# A nanobody against a Chloroflexota virulence factor domain-containing protein

The target is a virulence factor domain-containing protein from Chloroflexota.

Target sequence, possibly a single domain: MAEVRILYWKEVPSQVQARDGRNEFSVLLQERFQQGIDSIAMQDGSFGTDQYLDGWQWGDYKKIKGSADDVSKKLAKTIEENYPKNFTQLILKMNKDGTRNPLPGGTDHWIG

Starting nanobody, numbered sequentially along the chain: EVQLVESGGGLVQAGGSLRLSCVASGITYDLFLMAWYRQPPGNERDWVATIVDRRIQYADSVKGRFTVSRDNAKNTLYLQMNSLEPEDTATYYCWDALRKIWGQGTLVTVSS

Predicted structure:
Amino acid sequence: MAEVRILYWKEVPSQVQARDGRNEFSVLLQERFQQGIDSIAMQDGSFGTDQYLDGWQWGDYKKIKGSADDVSKKLAKTIEENYPKNFTQLILKMNKDGTRNPLPGGTDHWIG
Amino acid sequence: EVQLVESGGGLVQAGGSLRLSCVASGITYDLFLMAWYRQPPGNERDWVATIVDRRIQYADSVKGRFTVSRDNAKNTLYLQMNSLEPEDTATYYCWDALRKIWGQGTLVTVSS
């Protein structure tokens, strides 16, 4: 069994980390995630401040059958395939509408 | 275990330059999410800069004068400080935001 977690900036995933025993594997998501994070941070006022740093946090570990290498790659691929191409616009709309949940898990329904 | 050790501080005249280093030992990950902070004498610790992967943000007070860089092969984060002013006098700390670890600090004194 591997344990897997996602590193988020607020609700947006950035990388996947998995471990099994003493093995640890990390997969950085596609560049569009970092670009989107920074774009959202510019609009919500956190960019260029220490509040940007405060937005980074790990989600909880979840147990998944498989090796850390396989599990991390599969989850990263699932996020990249399923997470909306226009997630920046969607999150900014939710922010304006007051329906944004800016915490880990707030957009996990987009992952699957 | 991870330890952070800052070095390169010292006494410099206004207008001068210094390069600070933060060497990390025992890193499981790259220096993915790191920051520089400074604490002026008798004051609270202030945010200076953040690096996330290859993206860097600066506090307004140092933007254009300070540059962050990273050498993952040496597990080292750098802060190049140019055009130093007496107001830059502080103990400078590096911060590993993923592991919640502070370095011990290095003192920078900028004289008139």

All structures and outcomes here are computed predictions, plausible but untested by experiment.

## CDR2 and the neighboring loops

The first variant is T28S+Q57E. The nanobody's Thr28, in CDR1, has no stable partner, while Gln57, in CDR2, rests against target Phe47 and Tyr52 and hydrogen-bonds to the Gly48 backbone. The pair is predicted to bind far worse, so the starting design remains the baseline. Ser28 stays free and Glu57 retains only Phe47, although binder Tyr37 gains a hydrogen bond to target Asp50. A carboxylate probably suits this aromatic patch less well than a neutral side chain.

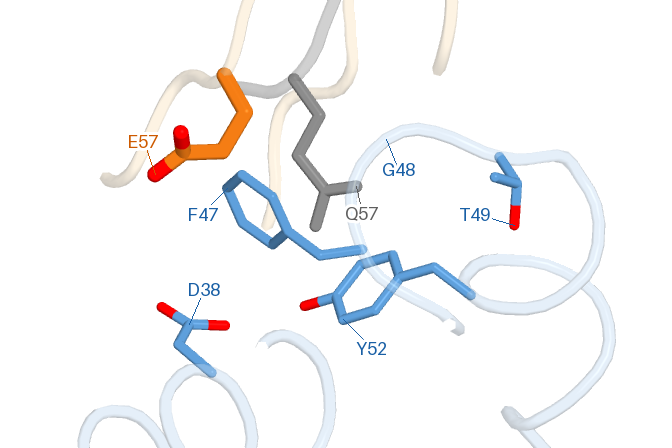
Q57E, with the old side chain in gray, the new one in orange, and target residues including Phe47, Gly48 and Tyr52 in blue. In every panel, a dashed line is a polar contact in that particular model; a bond that most other predictions lack is treated as absent in the text.

Y29G+R55S replaces Tyr29, which has no lasting contact, and Arg55, which lies against target Gln34 and forms salt bridges with Glu31 and Asp38. This variant ranks higher, and both mutations enter the baseline. The salt bridges disappear, but Ser55 still meets Gln34 and hydrogen-bonds to Asp38, and binder Val52 now reaches Gln34 too. A short polar residue may let CDR2 settle against this helix, though Gly29 could also contribute by altering CDR1.

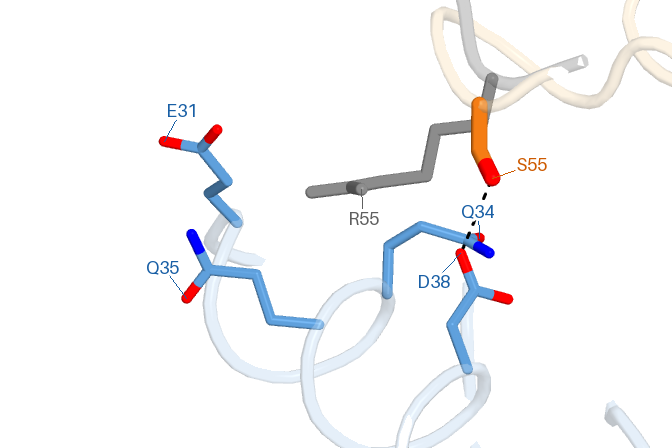
R55S beside target Glu31, Gln34, Gln35 and Asp38.

In Y58W+L98E, the binder's Tyr58 starts without a steady partner, whereas Leu98, in CDR3, contacts target Leu7. The change is computed to be strongly unfavorable. The new tryptophan only grazes target Gly48. Glu98 leaves Leu7 for the target's Trp58, touching it and hydrogen-bonding to it through its own backbone. Losing the nonpolar contact between the leucines is a likely cost.

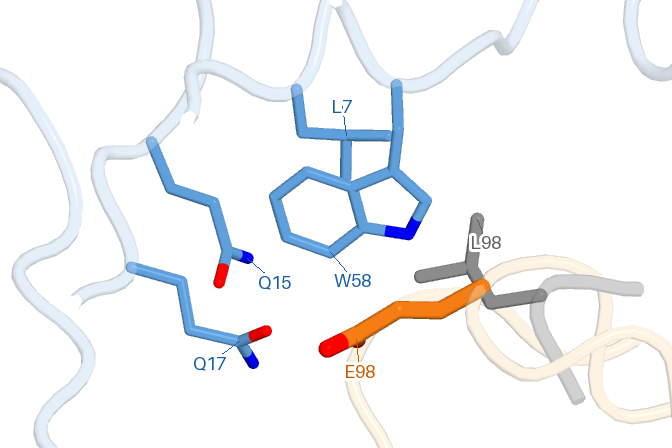
L98E among target Leu7, Gln15, Gln17 and Trp58.

D53V+Y58R changes the same free tyrosine together with Asp53, which leans on target Leu28. The variant ranks lower than the baseline. Val53 keeps Leu28, Arg58 skims target Gly48, and binder Gln57 adds contact with that glycine. These contacts do not explain the decline.

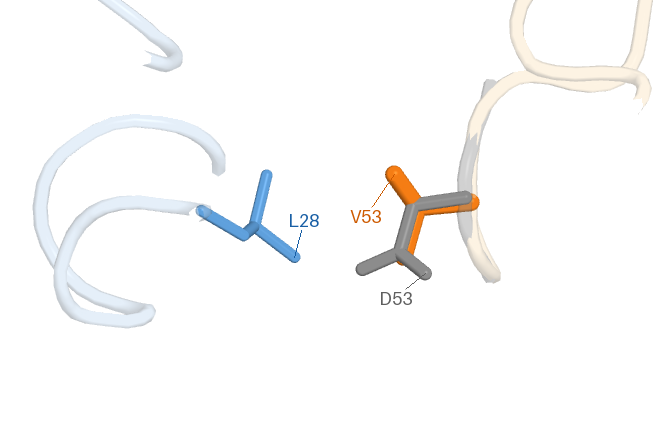
D53V next to target Leu28.

A97F+L98F puts aromatic rings into CDR3, where Ala97 brushes target Leu53 and Leu98 meets Leu7. It is expected to reduce affinity sharply. The nanobody can no longer be placed reliably on the target, so no new contacts can be assigned. Adjacent phenylalanines may simply be too bulky here.

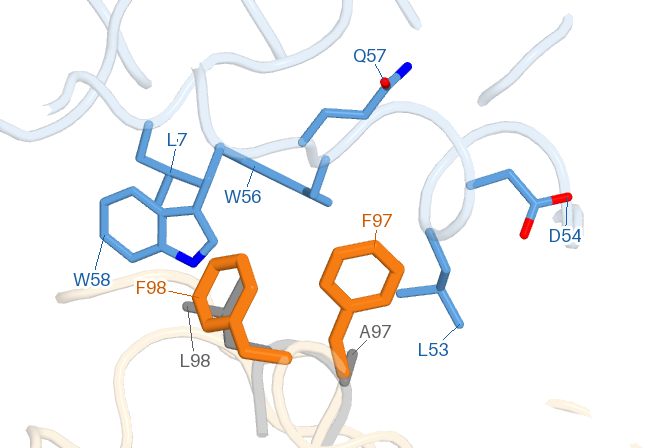
A97F+L98F with target residues including Leu7, Leu53, Trp56 and Trp58.

D53G+S55P removes the Asp53 side chain from target Leu28 and replaces Ser55, the partner of target Gln34 and Asp38. The result ranks far lower. Gly53 has no stable contact, Pro55 touches Asp38 without a hydrogen bond, and binder Val52 loses Gln34. Proline cannot donate a hydrogen bond, and either mutation could distort the CDR2 turn.

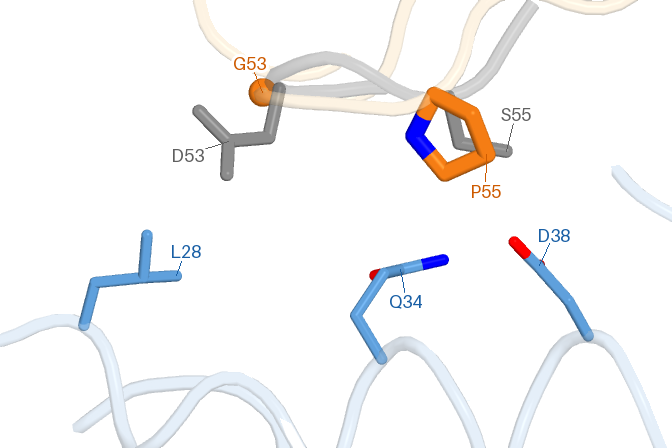
D53G+S55P near target Leu28, Gln34 and Asp38.

D53E+Y58W lengthens the acidic residue beside target Leu28 and again replaces the unengaged Tyr58. Predicted binding is about the same, and the baseline is kept. Glu53 holds Leu28 and the tryptophan just reaches target Gly48, while binder Gln57 gains contact with Gly48 and binder Thr50 loses target Tyr52. Since Y58W is tolerated here, L98E becomes the likelier cause of the drop with Y58W+L98E.

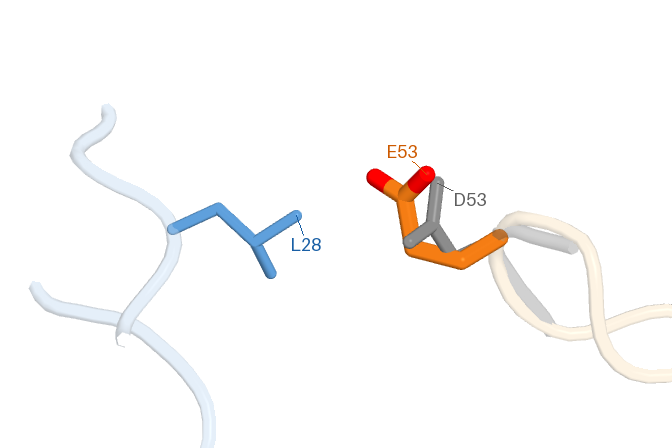
D53E alongside target Leu28.

## The surface around target Leu53 and Trp56

L33V+A97K shortens Leu33, a CDR1 residue lying against target Leu53 and Trp56, and extends Ala97, which only brushes Leu53. The combination is predicted to bind better and becomes the baseline. Lys97 runs along target Leu53 and Asp54 and hydrogen-bonds to the Trp56 backbone. Val33 keeps Trp56 but releases Leu53, which now meets binder Ala35 and no longer Thr50. Binder Phe32 also loses Trp56, and Val52 loses target Gln34. Lysine plausibly suits this site by offering a nonpolar stem to leucine and a positive charge near aspartate, but its effect cannot be separated from that of Val33.

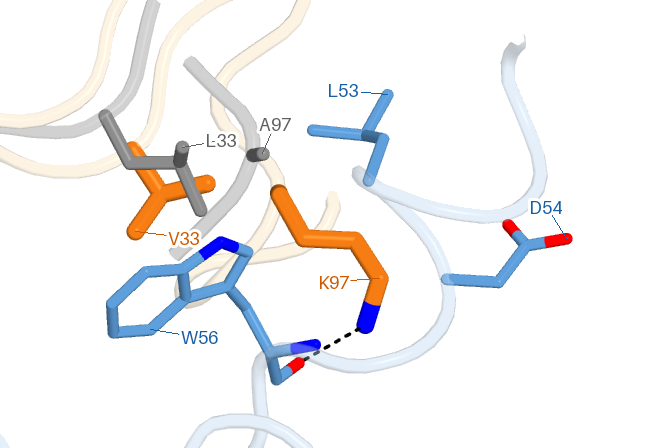
L33V+A97K with target Leu53, Asp54 and Trp56.

T28I+V52F alters Thr28, now in glancing contact with target Glu24, and Val52, which sits against target Trp56. It is computed to be highly unfavorable. Ile28 finds no steady partner, while Phe52 spreads across target Leu7, Leu28, Gln34 and Trp56. Binder Thr50 regains target Leu53, but Phe32 loses Leu28. The added ring may compete with Phe32 for space, so broader contact need not mean a better fit.

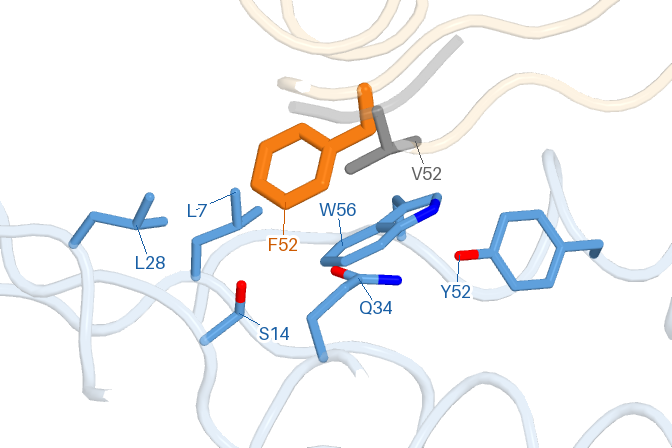
V52F amid target residues including Leu7, Leu28, Gln34 and Trp56.

In F32P+T50W, the outgoing Phe32 spans target Leu7 and Leu28, and Thr50 touches target Tyr52. This variant falls far below the baseline in rank. Pro32 keeps only Leu7. Trp50 covers target Thr49, Asp50, Tyr52 and Leu53, but the framework's Trp47 loses Thr49 and Asp50, and binder Ala35 loses Leu53. The large indole seems to displace its neighbors, and proline may separately weaken the CDR1 contact.

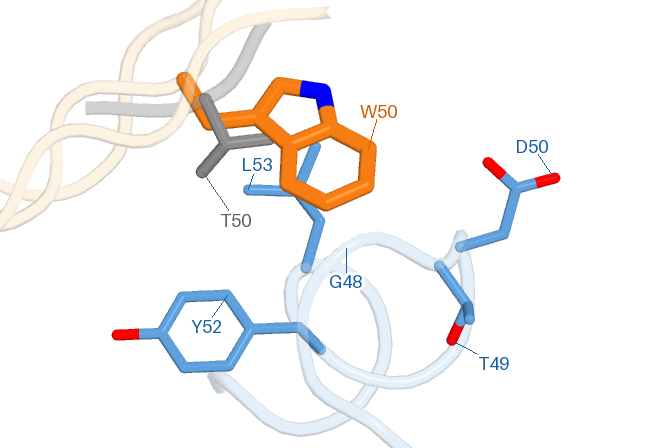
T50W with target Gly48, Thr49, Asp50, Tyr52 and Leu53.

T50W+K97I makes the same substitution beside target Tyr52 and removes the lysine that engages target Leu53, Asp54 and Trp56. Much weaker binding is predicted. Trp50 contacts target Gly48, Thr49, Tyr52 and Leu53, and binder Trp47 and Ala35 suffer the same losses as before. Ile97 retains only Leu53, and a new salt bridge from binder Arg54 to target Glu31 does not compensate. The repeated pattern suggests crowding at position 50, although T50W is never tested alone.

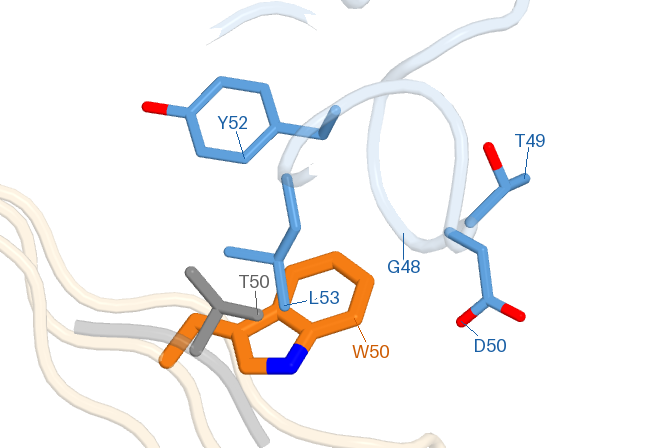
T50W, from T50W+K97I, near target residues including Gly48, Thr49, Tyr52 and Leu53.

V33T+D53N adds a hydroxyl where Val33 meets target Trp56 and neutralizes Asp53, now barely in reach of target Leu28. The ranking is essentially unchanged, and neither mutation is adopted. Thr33 keeps Trp56, while Asn53 touches Leu28 and hydrogen-bonds to target Gln34. Elsewhere, binder Phe32 regains Trp56 and Arg54 pairs with target Glu31, but binder Ala35 and Tyr37 lose target Leu53. Threonine preserves valine's branched shape, and the gains and losses may roughly cancel.

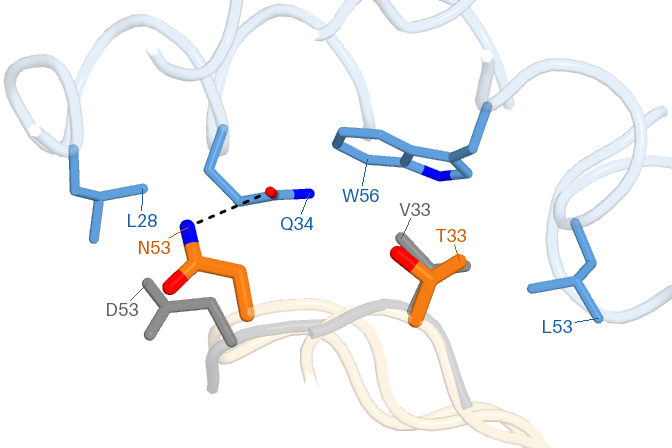
V33T+D53N beside target Leu28, Gln34, Leu53 and Trp56.

## The target's strands and the Phe47 loop

D53S+L98H replaces Asp53, at the edge of target Leu28, and Leu98, which in this baseline contacts target Leu7 and Trp58. A large loss of affinity is expected. Ser53 remains marginal, and His98 touches Leu7, Trp56 and Trp58, while binder Gln57 lies less closely against target Gly48. The contacts alone say little about why, but a polar imidazole may suit these hydrophobic strand residues less well than leucine does.

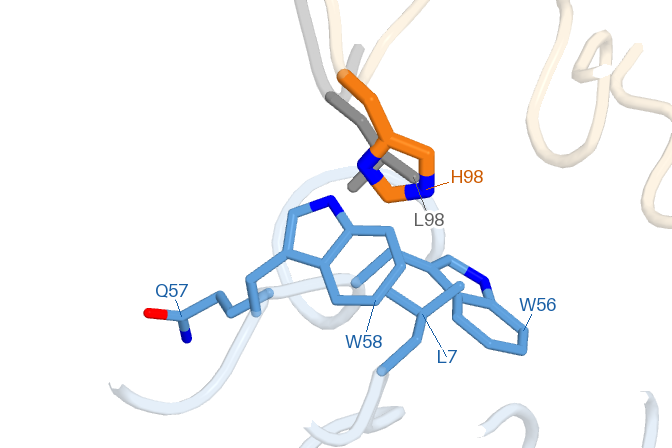
L98H against target Leu7, Trp56, Gln57 and Trp58.

T50L+V52M enlarges Thr50, next to target Tyr52, and Val52, next to target Trp56. The variant ranks much lower. Both keep their partners, with Leu50 adding target Leu53 and Met52 adding Tyr52, and binder Arg54 gains contacts around target Leu28, Leu29 and Glu31. However, binder Ala35, Trp47 and Gln57 lose close contact with target Leu53, Asp50 and Gly48, respectively. Extra bulk in CDR2 again appears to unsettle the surrounding fit.

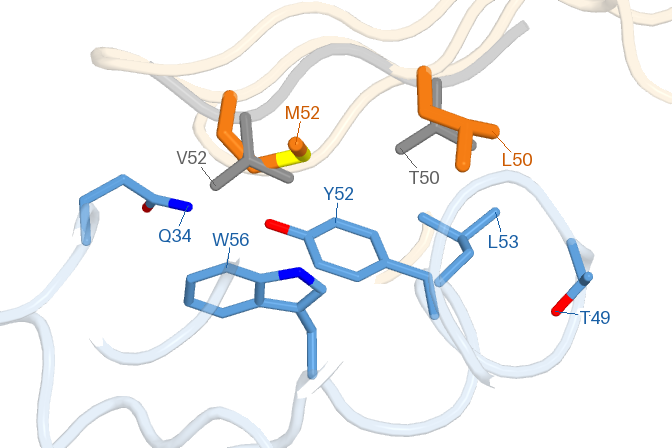
T50L+V52M with target Gln34, Thr49, Tyr52, Leu53 and Trp56.

K97S+L98N places short polar residues in CDR3, where Lys97 engages target Leu53, Asp54 and Trp56, and Leu98 engages Leu7 and Trp58. The pair is computed to be very unfavorable. Ser97 only skims Leu53 and Trp56, without the backbone hydrogen bond, and Asn98 makes faint contact with target Leu7, Gln15 and Trp58. These side chains probably lack the reach and nonpolar surface to hold the loop in place.

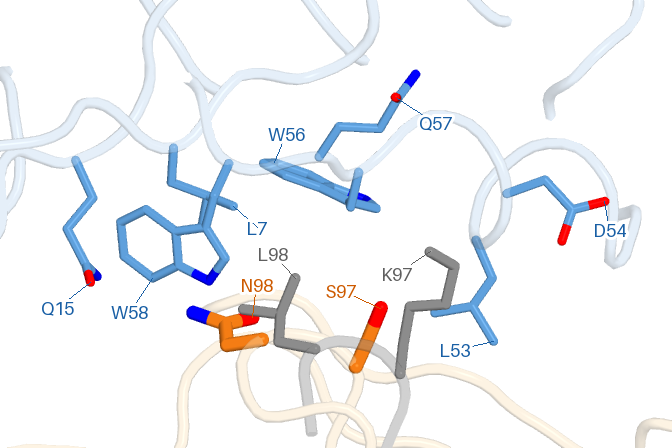
K97S+L98N with target residues including Leu7, Leu53, Asp54, Trp56 and Trp58.

S55T+Q57M changes Ser55, which touches target Gln34 and bonds to Asp38, and Gln57, which lies on target Phe47, Gly48 and Tyr52 and bonds to the Gly48 backbone. Little change in affinity is expected, and the baseline stands. Thr55 hydrogen-bonds to Gln34 and Asp38 and reaches Phe47. Met57 keeps the glutamine's neighbors without its hydrogen bond. That bond may be dispensable while the aromatic patch stays covered, or Thr55 may offset its loss.

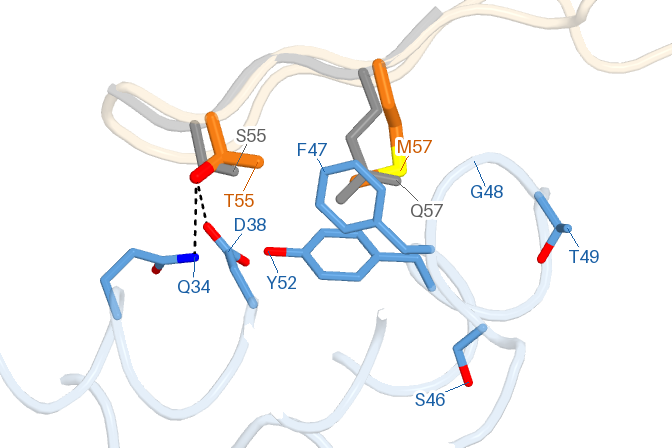
S55T+Q57M near target residues including Gln34, Asp38, Phe47, Gly48 and Tyr52.

F32H+A35L exchanges the Phe32 ring on target Leu7 and Leu28 and enlarges Ala35 beside target Leu53. It is predicted to bind far worse. His32 keeps Leu7 and hydrogen-bonds to target Ser14 and Gln15, but gives up Leu28. Leu35 still touches Leu53, while binder Tyr37 loses that residue and Trp47 loses target Gly48 and Thr49. The new polar bonds, including that from binder Thr28 to target Glu24, apparently cannot repay the disturbed nonpolar contacts, and either mutation may be responsible.

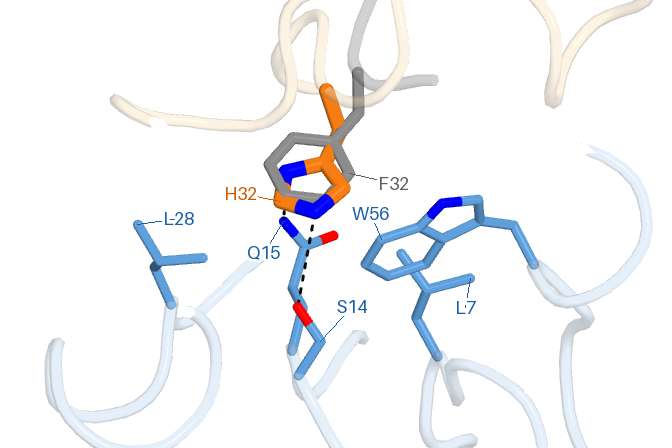
F32H among target Leu7, Ser14, Gln15, Leu28 and Trp56.

## The interface as a whole

The best design carries Y29G+L33V+R55S+A97K. It ranks far higher than the starting nanobody, and its interface is predicted with confidence.

Final sequence: EVQLVESGGGLVQAGGSLRLSCVASGITGDLFVMAWYRQPPGNERDWVATIVDRSIQYADSVKGRFTVSRDNAKNTLYLQMNSLEPEDTATYYCWDKLRKIWGQGTLVTVSS

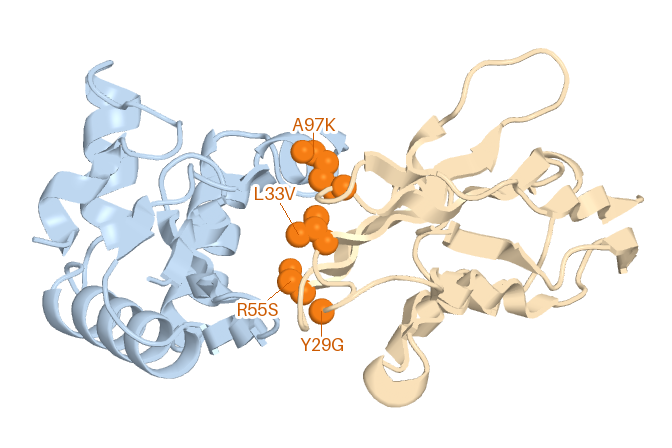
The final complex, with the target in pale blue, the binder in pale orange, and side chains that differ from the start as orange spheres.

The predictions favor a binder that covers the target's hydrophobic residues without crowding them, though the paired mutations make each positional preference an inference. Nonpolar Phe32 and Leu98 cover the strand residues Leu7, Leu28 and Trp58. Compact residues at binder positions 33, 35, 50 and 52 fit around target Tyr52, Leu53 and Trp56, leaving framework Tyr37 and Trp47 in contact.

Around this core, the predictions favor a small hydroxyl-bearing residue at position 55 for target Asp38, a long neutral residue at 57 for Phe47 and Tyr52, and lysine at 97 for Leu53, Asp54 and the Trp56 backbone. Binder position 53 accepts aspartate, glutamate or asparagine. The changes to avoid are those found in low-ranking variants: added bulk at 35, 50 or 52, proline at 55, negative charge at 57, and the tested replacements of Phe32, Lys97 and Leu98.